# A helical minibinder against a bacterial NYN domain-containing protein

The starting design was a 73-residue minibinder with two helices joined by a loop and an aspartate-rich stretch toward each end. It had no reliably predicted way of sitting on its target, a bacterial NYN domain-containing protein.

Target: MRNTKTRRAKPKKGLLNYAFIDAQNLHMAIGELGWKIDYKRFRKYLKEHYNVTKAYMFMGFKPDEQQMYSFLQDAGFNLIFKPILELKNGKVKGNCDAELVLQVMIDSKRYEKAVVVTGDGDFHCLIKYLKEEGKLKTVLVPSAENCSSLIKRILEGHLTLVSDLKTKIQYKSKPKK

Starting design: DDDDDDDDDDDEYLFRLLMRYFIRRARRYRDDFDPDEYRRAVRTIFVLVYRRFGRRDDDDDDFERLFDRFLNQ

Predicted complex (target, then binder):
């Protein structure tokens, strides 16, 4: 029996999906398109369209950004900061995106399906794993221009783009008074 | 004495540090998984870390032996 496509069944009331968001990939891709995400609207979109009850953002920690972190938490995101890597001589040599993968694993019995938000090919194995386990709700690719060919291949060219959501989730300066 | 590959030594150090970190955390949840699910999840983490910090050797057999070593710790 060949069921290569997750059927779009309406989630039953009480089904809990989680979102796992590669925050820098999302921010950079949308920024290159010239607009900014209203993260309160994005969080609402995830709940209404994908039944997301918990949304993780994975990012590097920057000491100067505390107000942004507070805003994202107030918008309804759980922030997870990537580990800081120190060399033997004390120098910091970057971070690794494996925290997202680990959190997907840790929570696997707490969510029905995962929404993964990235176009970064480093996550292609995770996406394949979730698809094979029947635990992939969707991959939200920030933009087609920056999407890895590995991800396009796993999704068989059927991309669901954050860039297509501009009218629903764009940050807009409101004309007031 | 051949110390010309300091960046490779740093990458190998970071690879081992990260794999120990992630394996220890993942192992806390091993009993929550079917063994095949656990193996595949750990492999996904391993591939991600290895692609960034692993050696640039093209030998797939070395990759699989190293993965099995970490999985069975």
């Amino acid at each position: 029996m060949r069921n290569t496509k997750t059927r779009r069944a309406k989630p039953k009331k009480g089904l809990l999906n989680y979102a796992f968001i590669d925050a820098q990939n999302l921010h950079m891709a949308i920024g290159e398109l010239g607009w900014k995400i209203d993260y309160k609207r994005f969080r609402k979109y995830l709940k209404e369209h994908y039944n997301v009850t918990k949304a993780y953002m994975f990012m590097g920690f920057k000491p100067d950004e505390q107000q942004m972190y507070s805003f994202l938490q107030d918008a309804g995101f759980n922030l997870i900061f990537k580990p800081i890597l120190e060399l033997k001589n004390g120098k910091v040599k970057g971070n690794c995106d494996a925290e997202l993968v680990l959190q997907v694993m840790i929570d696997s019995k707490r969510y029905e399906k995962a929404v993964v938000v990235t176009g970064d090919g480093d996550f292609h194995c995770l996406i394949k794993y979730l698809k094979e386990e029947g635990k992939l709700k969707t991959v939200l690719v920030p933009s087609a221009e920056n999407c890895s060919s590995l991800i396009k291949r796993i999704l068989e060219g059927h991309l669901t783009l954050v860039s297509d959501l501009k009218t629903k989730i764009q940050y807009k300066s409101k004309p007031k008074k | 004495d051949d110390d010309d590959d300091d960046d490779d030594d740093d990458d190998e150090y970071l690879f081992r540090l990260l794999m120990r970190y992630f394996i220890r955390r993942a192992r806390r949840y091993r009993d929550d998984f079917d063994p095949d699910e656990y193996r595949r999840a750990v492999r996904t983490i391993f591939v991600l870390v290895y692609r960034r910090f692993g050696r640039r050797d093209d030998d797939d057999d070395d990759f699989e032996r190293l993965f099995d070593r970490f999985l069975n710790q």

All structures and binding outcomes described here were computed rather than measured.

## The binder's two helices

The first candidate swapped Ala26 to Trp in the binder's first helix, and the predicted effect on binding was neutral. A large aromatic ring can offer much more surface than a methyl group, but neither version settled convincingly on the target. The starting design stayed in place.

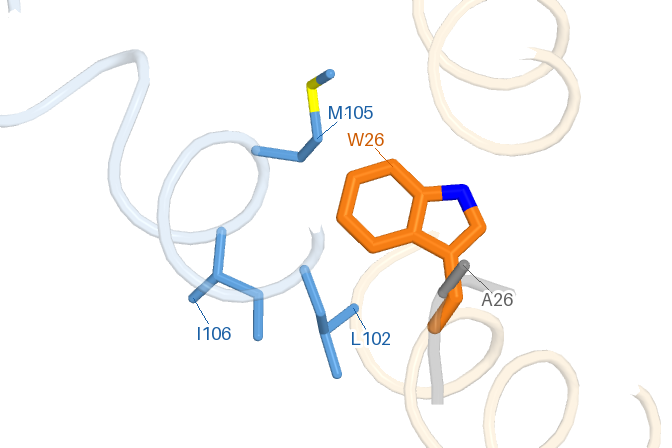
Ala26 to Trp is shown with target Leu102, Met105 and Ile106, with the old side chain gray, the new one orange and the target's residues blue. In every panel, a dashed line is a polar contact in that particular model; only those that persist from model to model count as bonds in the text.

When Arg51 to Ile was modeled in the second helix, the complex was essentially unaffected. Trading a long cation for a branched hydrocarbon left the binder's placement unresolved, and the swap was not kept.

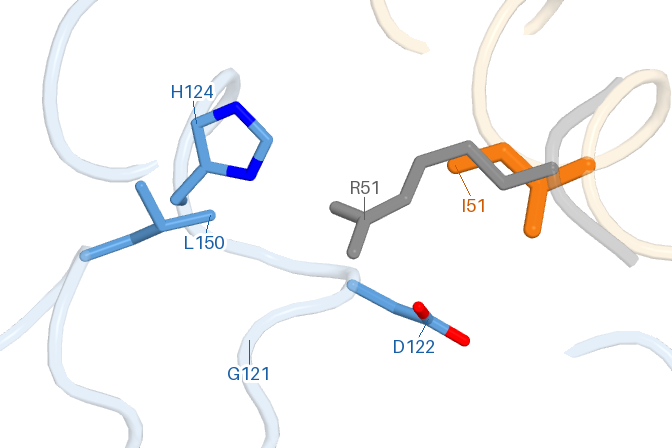
Arg51 to Ile is shown with target Gly121, Asp122, His124 and Leu150.

Following Arg25 to Gly and Asp32 to Glu, both in the first helix, the complex was predicted to be less stable. Glycine tends to weaken helices, while glutamate merely lengthens an acid. With no dependable contacts to compare, neither swap could be singled out, and both were dropped.

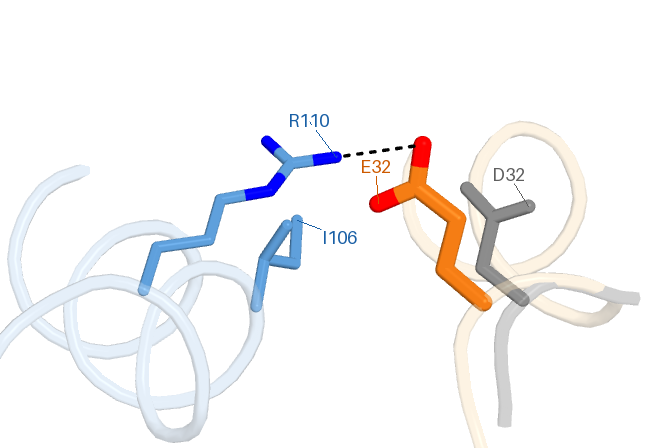
Asp32 to Glu is shown with target Ile106 and Arg110, with the old binder laid onto the new pose.

Arg25 to Leu, tried alone, was likely a setback in the models. Leucine suits helices well, so the feature shared with the previous candidate was the loss of arginine. Its charge may have mattered, although the pose was still too uncertain to show how. Arg25 was retained.

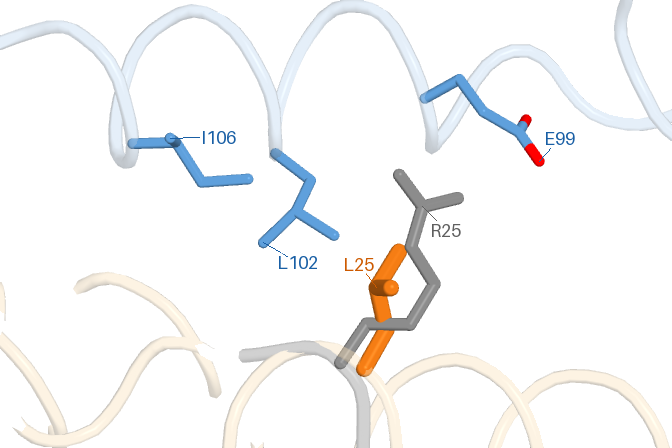
Arg25 to Leu is shown with target Glu99, Leu102 and Ile106.

## The target's Ala98 to Leu102 helical face

If Ile45 to Leu were made in the second helix, binding would probably be improved. This candidate took up a defined position, with Leu45 nestled against the target's Ala98, Val101 and Leu102. Leucine branches farther from the backbone than isoleucine and is more comfortable in a helix, which may have let it fit this nonpolar patch. It became the best design so far.

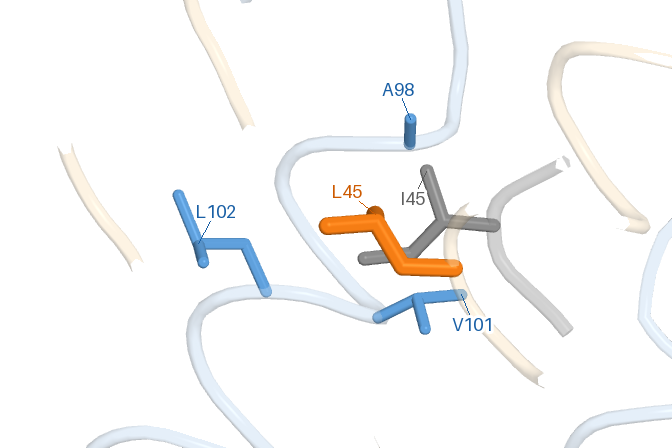
Ile45 to Leu is shown with target Ala98, Val101 and Leu102.

Carrying Leu45 to Asp, the modeled complex appeared far less stable than the best design so far. The contacts with target Ala98, Val101 and Leu102 gave way to an uncertain pose. A carboxylate is costly to remove from water, and these side chains presumably offered nothing in return. Leu45 stayed.

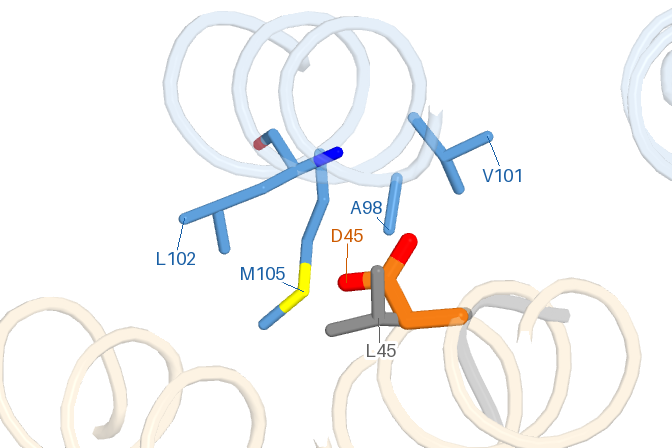
Leu45 to Asp is shown with target Ala98, Val101, Leu102 and Met105, with the variant laid onto the earlier design's pose.

## The target's Cys96 loop and neighboring strands

The predicted effect of Tyr13 to Glu, in the first helix, was strongly detrimental. Tyrosine had rested against the target's Leu87 and Lys88, whereas with glutamate the binder had no reliable placement. Losing the ring may have contributed, as may adding another acid beside the binder's already acidic N-terminus. The swap was discarded.

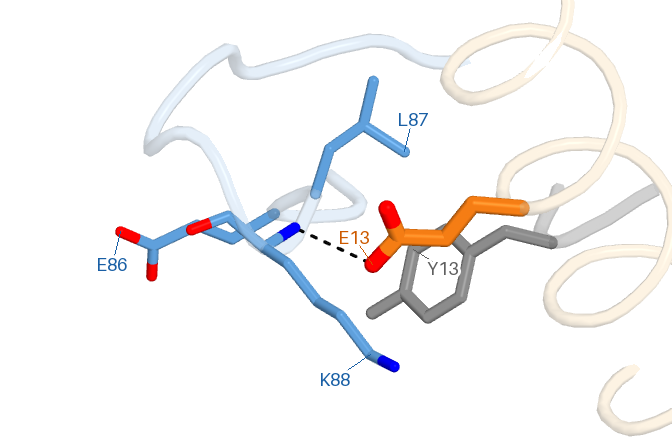
Tyr13 to Glu is shown with target Glu86, Leu87 and Lys88.

When Arg52 to Gln was modeled in the second helix, the complex was greatly stabilized. Arginine had formed salt bridges with target Asp97 and Asp122, while glutamine lay against target Cys96. The binder's Phe22 gained contact with Pro83, as its Tyr13 left Leu87 and Lys88 and its Leu14 left Lys93. Exposed salt bridges often contribute little, and the shorter, neutral side chain may have allowed better seating overall. This became the best design so far.

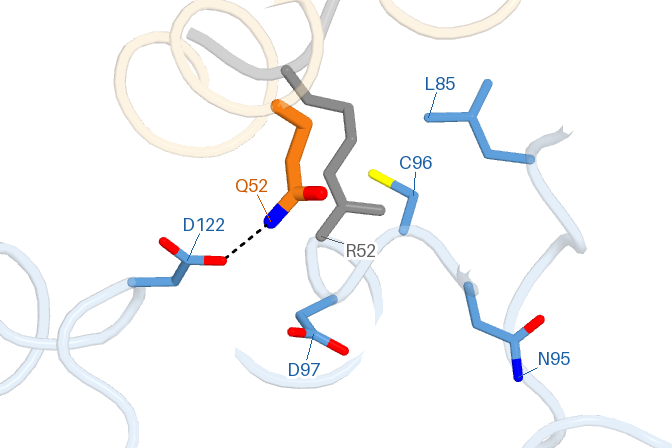
Arg52 to Gln is shown with target Leu85, Asn95, Cys96, Asp97 and Asp122, with the old binder laid onto the new pose.

Following Gln52 to Met and Phe53 to Tyr, the computed complex was much less stable. Residue 52 moved from target Cys96 to Asp122, a poor partner for a nonpolar chain, and residue 53 now only grazed target Leu85. Farther away, the binder's Phe33 and Tyr38 lost touch with Ser108 and Met105, respectively, and Phe22 left Pro83. New contacts elsewhere evidently did not compensate. This candidate alone could not separate the two swaps, and neither was kept.

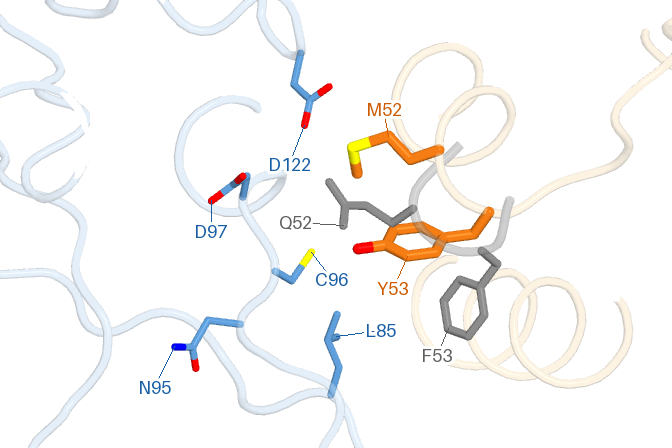
Gln52 to Met and Phe53 to Tyr are shown with target Leu85, Asn95, Cys96, Asp97 and Asp122.

Tyr13 to Glu, now modeled alongside Gln52, was likely a major setback. In this background tyrosine had no persistent partner, while glutamate touched target Leu87 and Lys88 and hydrogen-bonded to the Lys88 backbone. The binder's Asp10 also gained polar links to Asn89 and Lys91, though Phe22 left Pro83. These contacts did not explain the result, and lost tyrosine packing could not account for both failures of this swap. An effect on the binder's own helix remained possible. Tyr13 was kept.

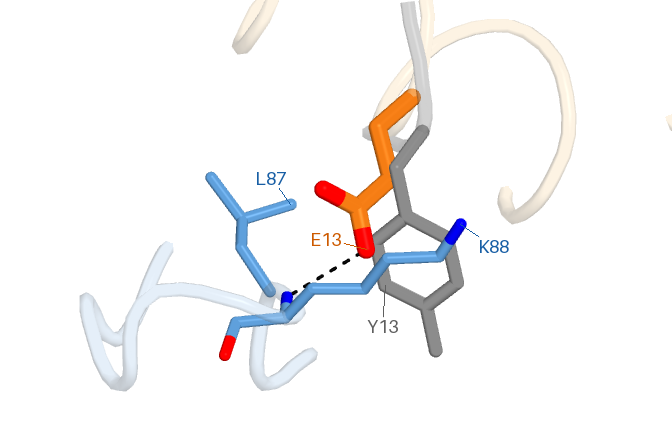
Tyr13 to Glu is shown with target Leu87 and Lys88, with the old binder laid onto the new pose.

If Leu14 to Phe were made, binding would probably be compromised. Leucine had only brushed target Leu85 and Glu86, whereas the ring lay against Leu85 and Leu87. Other contacts formed, including a hydrogen bond from the binder's Gln52 to Asp97, but Phe22 again lost Pro83. The extra bulk may have nudged the first helix out of place, and Leu14 was retained.

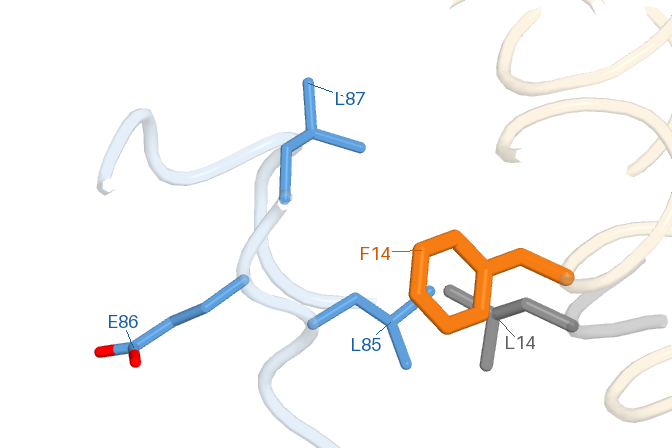
Leu14 to Phe is shown with target Leu85, Glu86 and Leu87.

Carrying Phe53 to Tyr alone, the modeled complex appeared about as stable as the best design so far. The ring left target Leu85 and skimmed Gly94 and Asn95 as the pose shifted. The binder's Gln52 gained hydrogen bonds to Asn95 and Asp97, perhaps offsetting the separation of Phe22 from Pro83 and Leu45 from Leu102. The swap was not kept, but its neutrality pointed to Met52, alone or in combination, as the liability in the earlier pair.

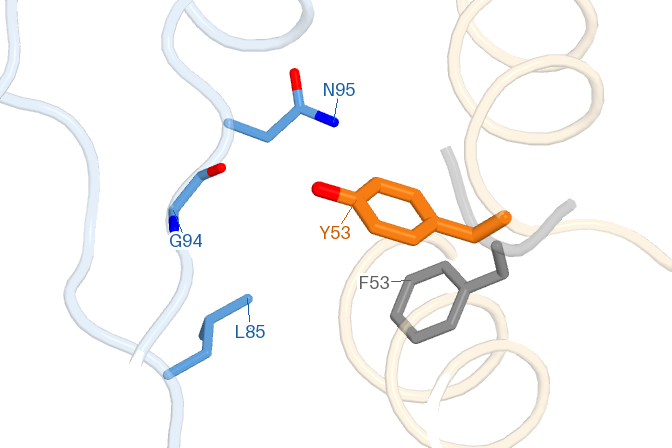
Phe53 to Tyr is shown with target Leu85, Gly94 and Asn95.

## The target's surface from Phe123 to Ile106

The predicted effect of Asp34 to Thr in the binder's loop, together with Leu48 to Ile in its second helix, was favorable. Aspartate had grazed target Arg7, and threonine had no lasting partner. Ile48 preserved leucine's contacts with target Asp97, Ala98 and Phe123 and added Val101, while the binder's Thr44 reached Cys125. Snugger nonpolar packing was a plausible cause, but neither swap was tested alone. Both entered the best design so far.

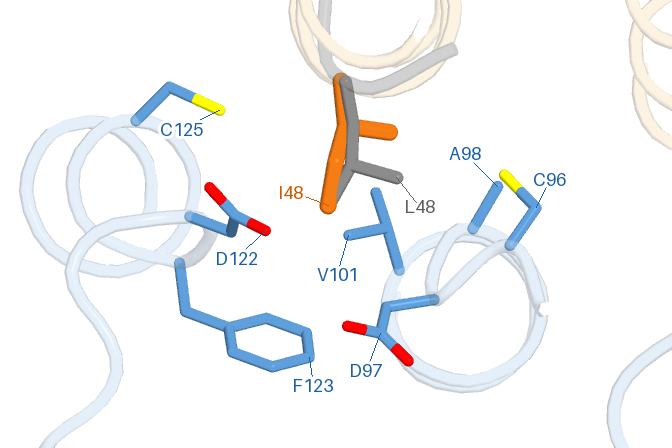
Leu48 to Ile is shown with target Cys96, Asp97, Ala98, Val101, Asp122, Phe123 and Cys125.

When Ala41 to Leu and Gln52 to Met were modeled together, the complex was strongly destabilized. Alanine had touched target Met105 and Tyr129, but leucine kept only Met105. Methionine exchanged target Cys96 for Asp97, Ala98, Asp122 and Phe123. Despite new contacts with target Lys109, the binder's Ala26 and Phe33 lost Met105, and Phe33 also lost Ser108. Crowding at position 41, a nonpolar chain among acids at position 52, or both could have been responsible. The pair was dropped.

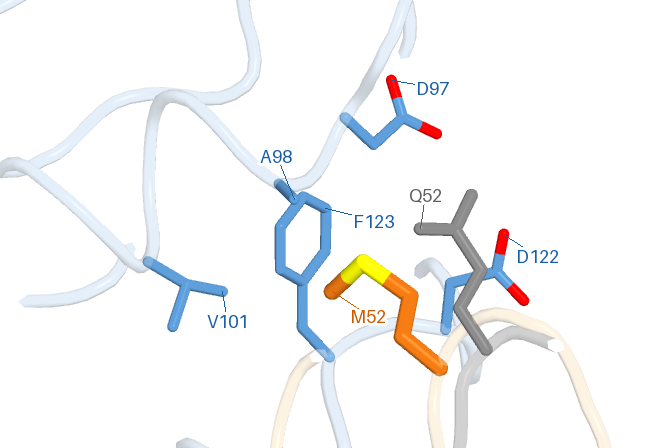
Gln52 to Met is shown with target Asp97, Ala98, Val101, Asp122 and Phe123, with the old binder laid onto the new pose.

Following Tyr29 to His in the first helix, the complex was predicted to be far less stable. Both rings touched target Ile106. The binder's Leu17 and Tyr21 gained contacts with Leu85 and Pro83, respectively, while Ile48 lost Phe123. The smaller, more polar imidazole may have covered Ile106 less well, though the contacts hardly explained so large a loss. Tyr29 stayed.

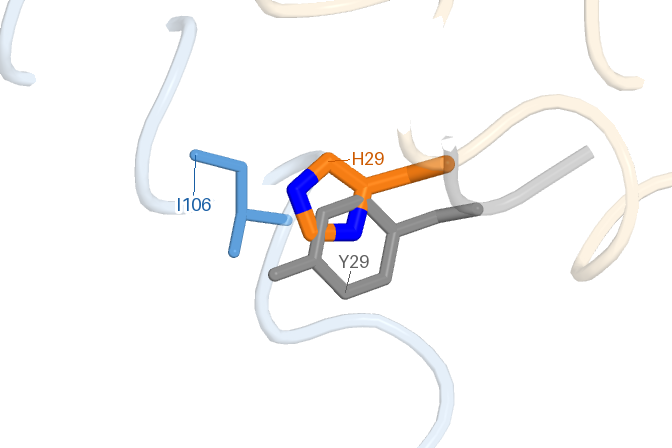
Tyr29 to His is shown with target Ile106.

## The interface as a whole

The best design overall carried Asp34 to Thr, Ile45 to Leu, Leu48 to Ile and Arg52 to Gln. It was predicted to bind far better than the starting design, through a confidently modeled interface.

Final design: DDDDDDDDDDDEYLFRLLMRYFIRRARRYRDDFTPDEYRRAVRTLFVIVYRQFGRRDDDDDDFERLFDRFLNQ

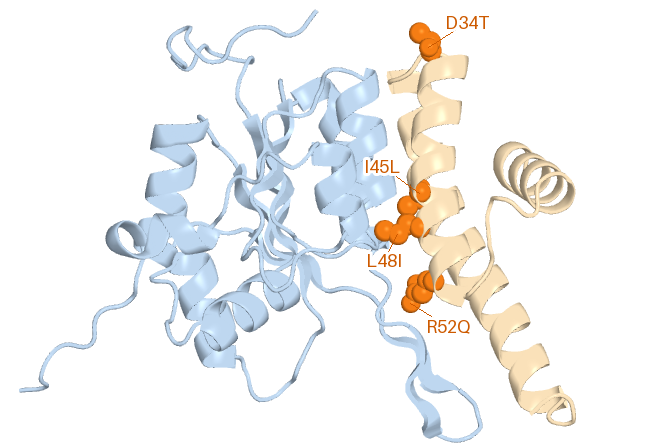
The whole final complex is shown with the target pale blue, the binder pale orange and the side chains that differ from the start as orange spheres.

The predictions favored a nonpolar core against the target's helical face. Binder Leu45 covered Ala98, Val101 and Leu102, with Ile48 beside it reaching Phe123. Binder Phe22 lay against Leu102 and Tyr29 against Ile106, while Ala26, Phe33, Tyr38, Ala41 and Val42 surrounded Met105. Binder Thr44 and Val47 extended the interface to Cys125, and Leu14 and Leu18 met the strand at Leu85. Around the rim, binder Asp11, Arg25 and Arg40 paired with target Lys93, Glu99 and Glu133, respectively.

The clearest modeled preferences were for leucine at position 45, a neutral, polar glutamine at 52 and tyrosine at 29, with Arg25 worth keeping. The predictions argued against an acid at 45 or 13, phenylalanine at 14, histidine at 29 and arginine at 52. They also disfavored both combinations containing Met52, including the one that enlarged Ala41. Added contacts or salt bridges alone were a poor guide, and the favored designs kept well-fitted nonpolar side chains on the target's helical face.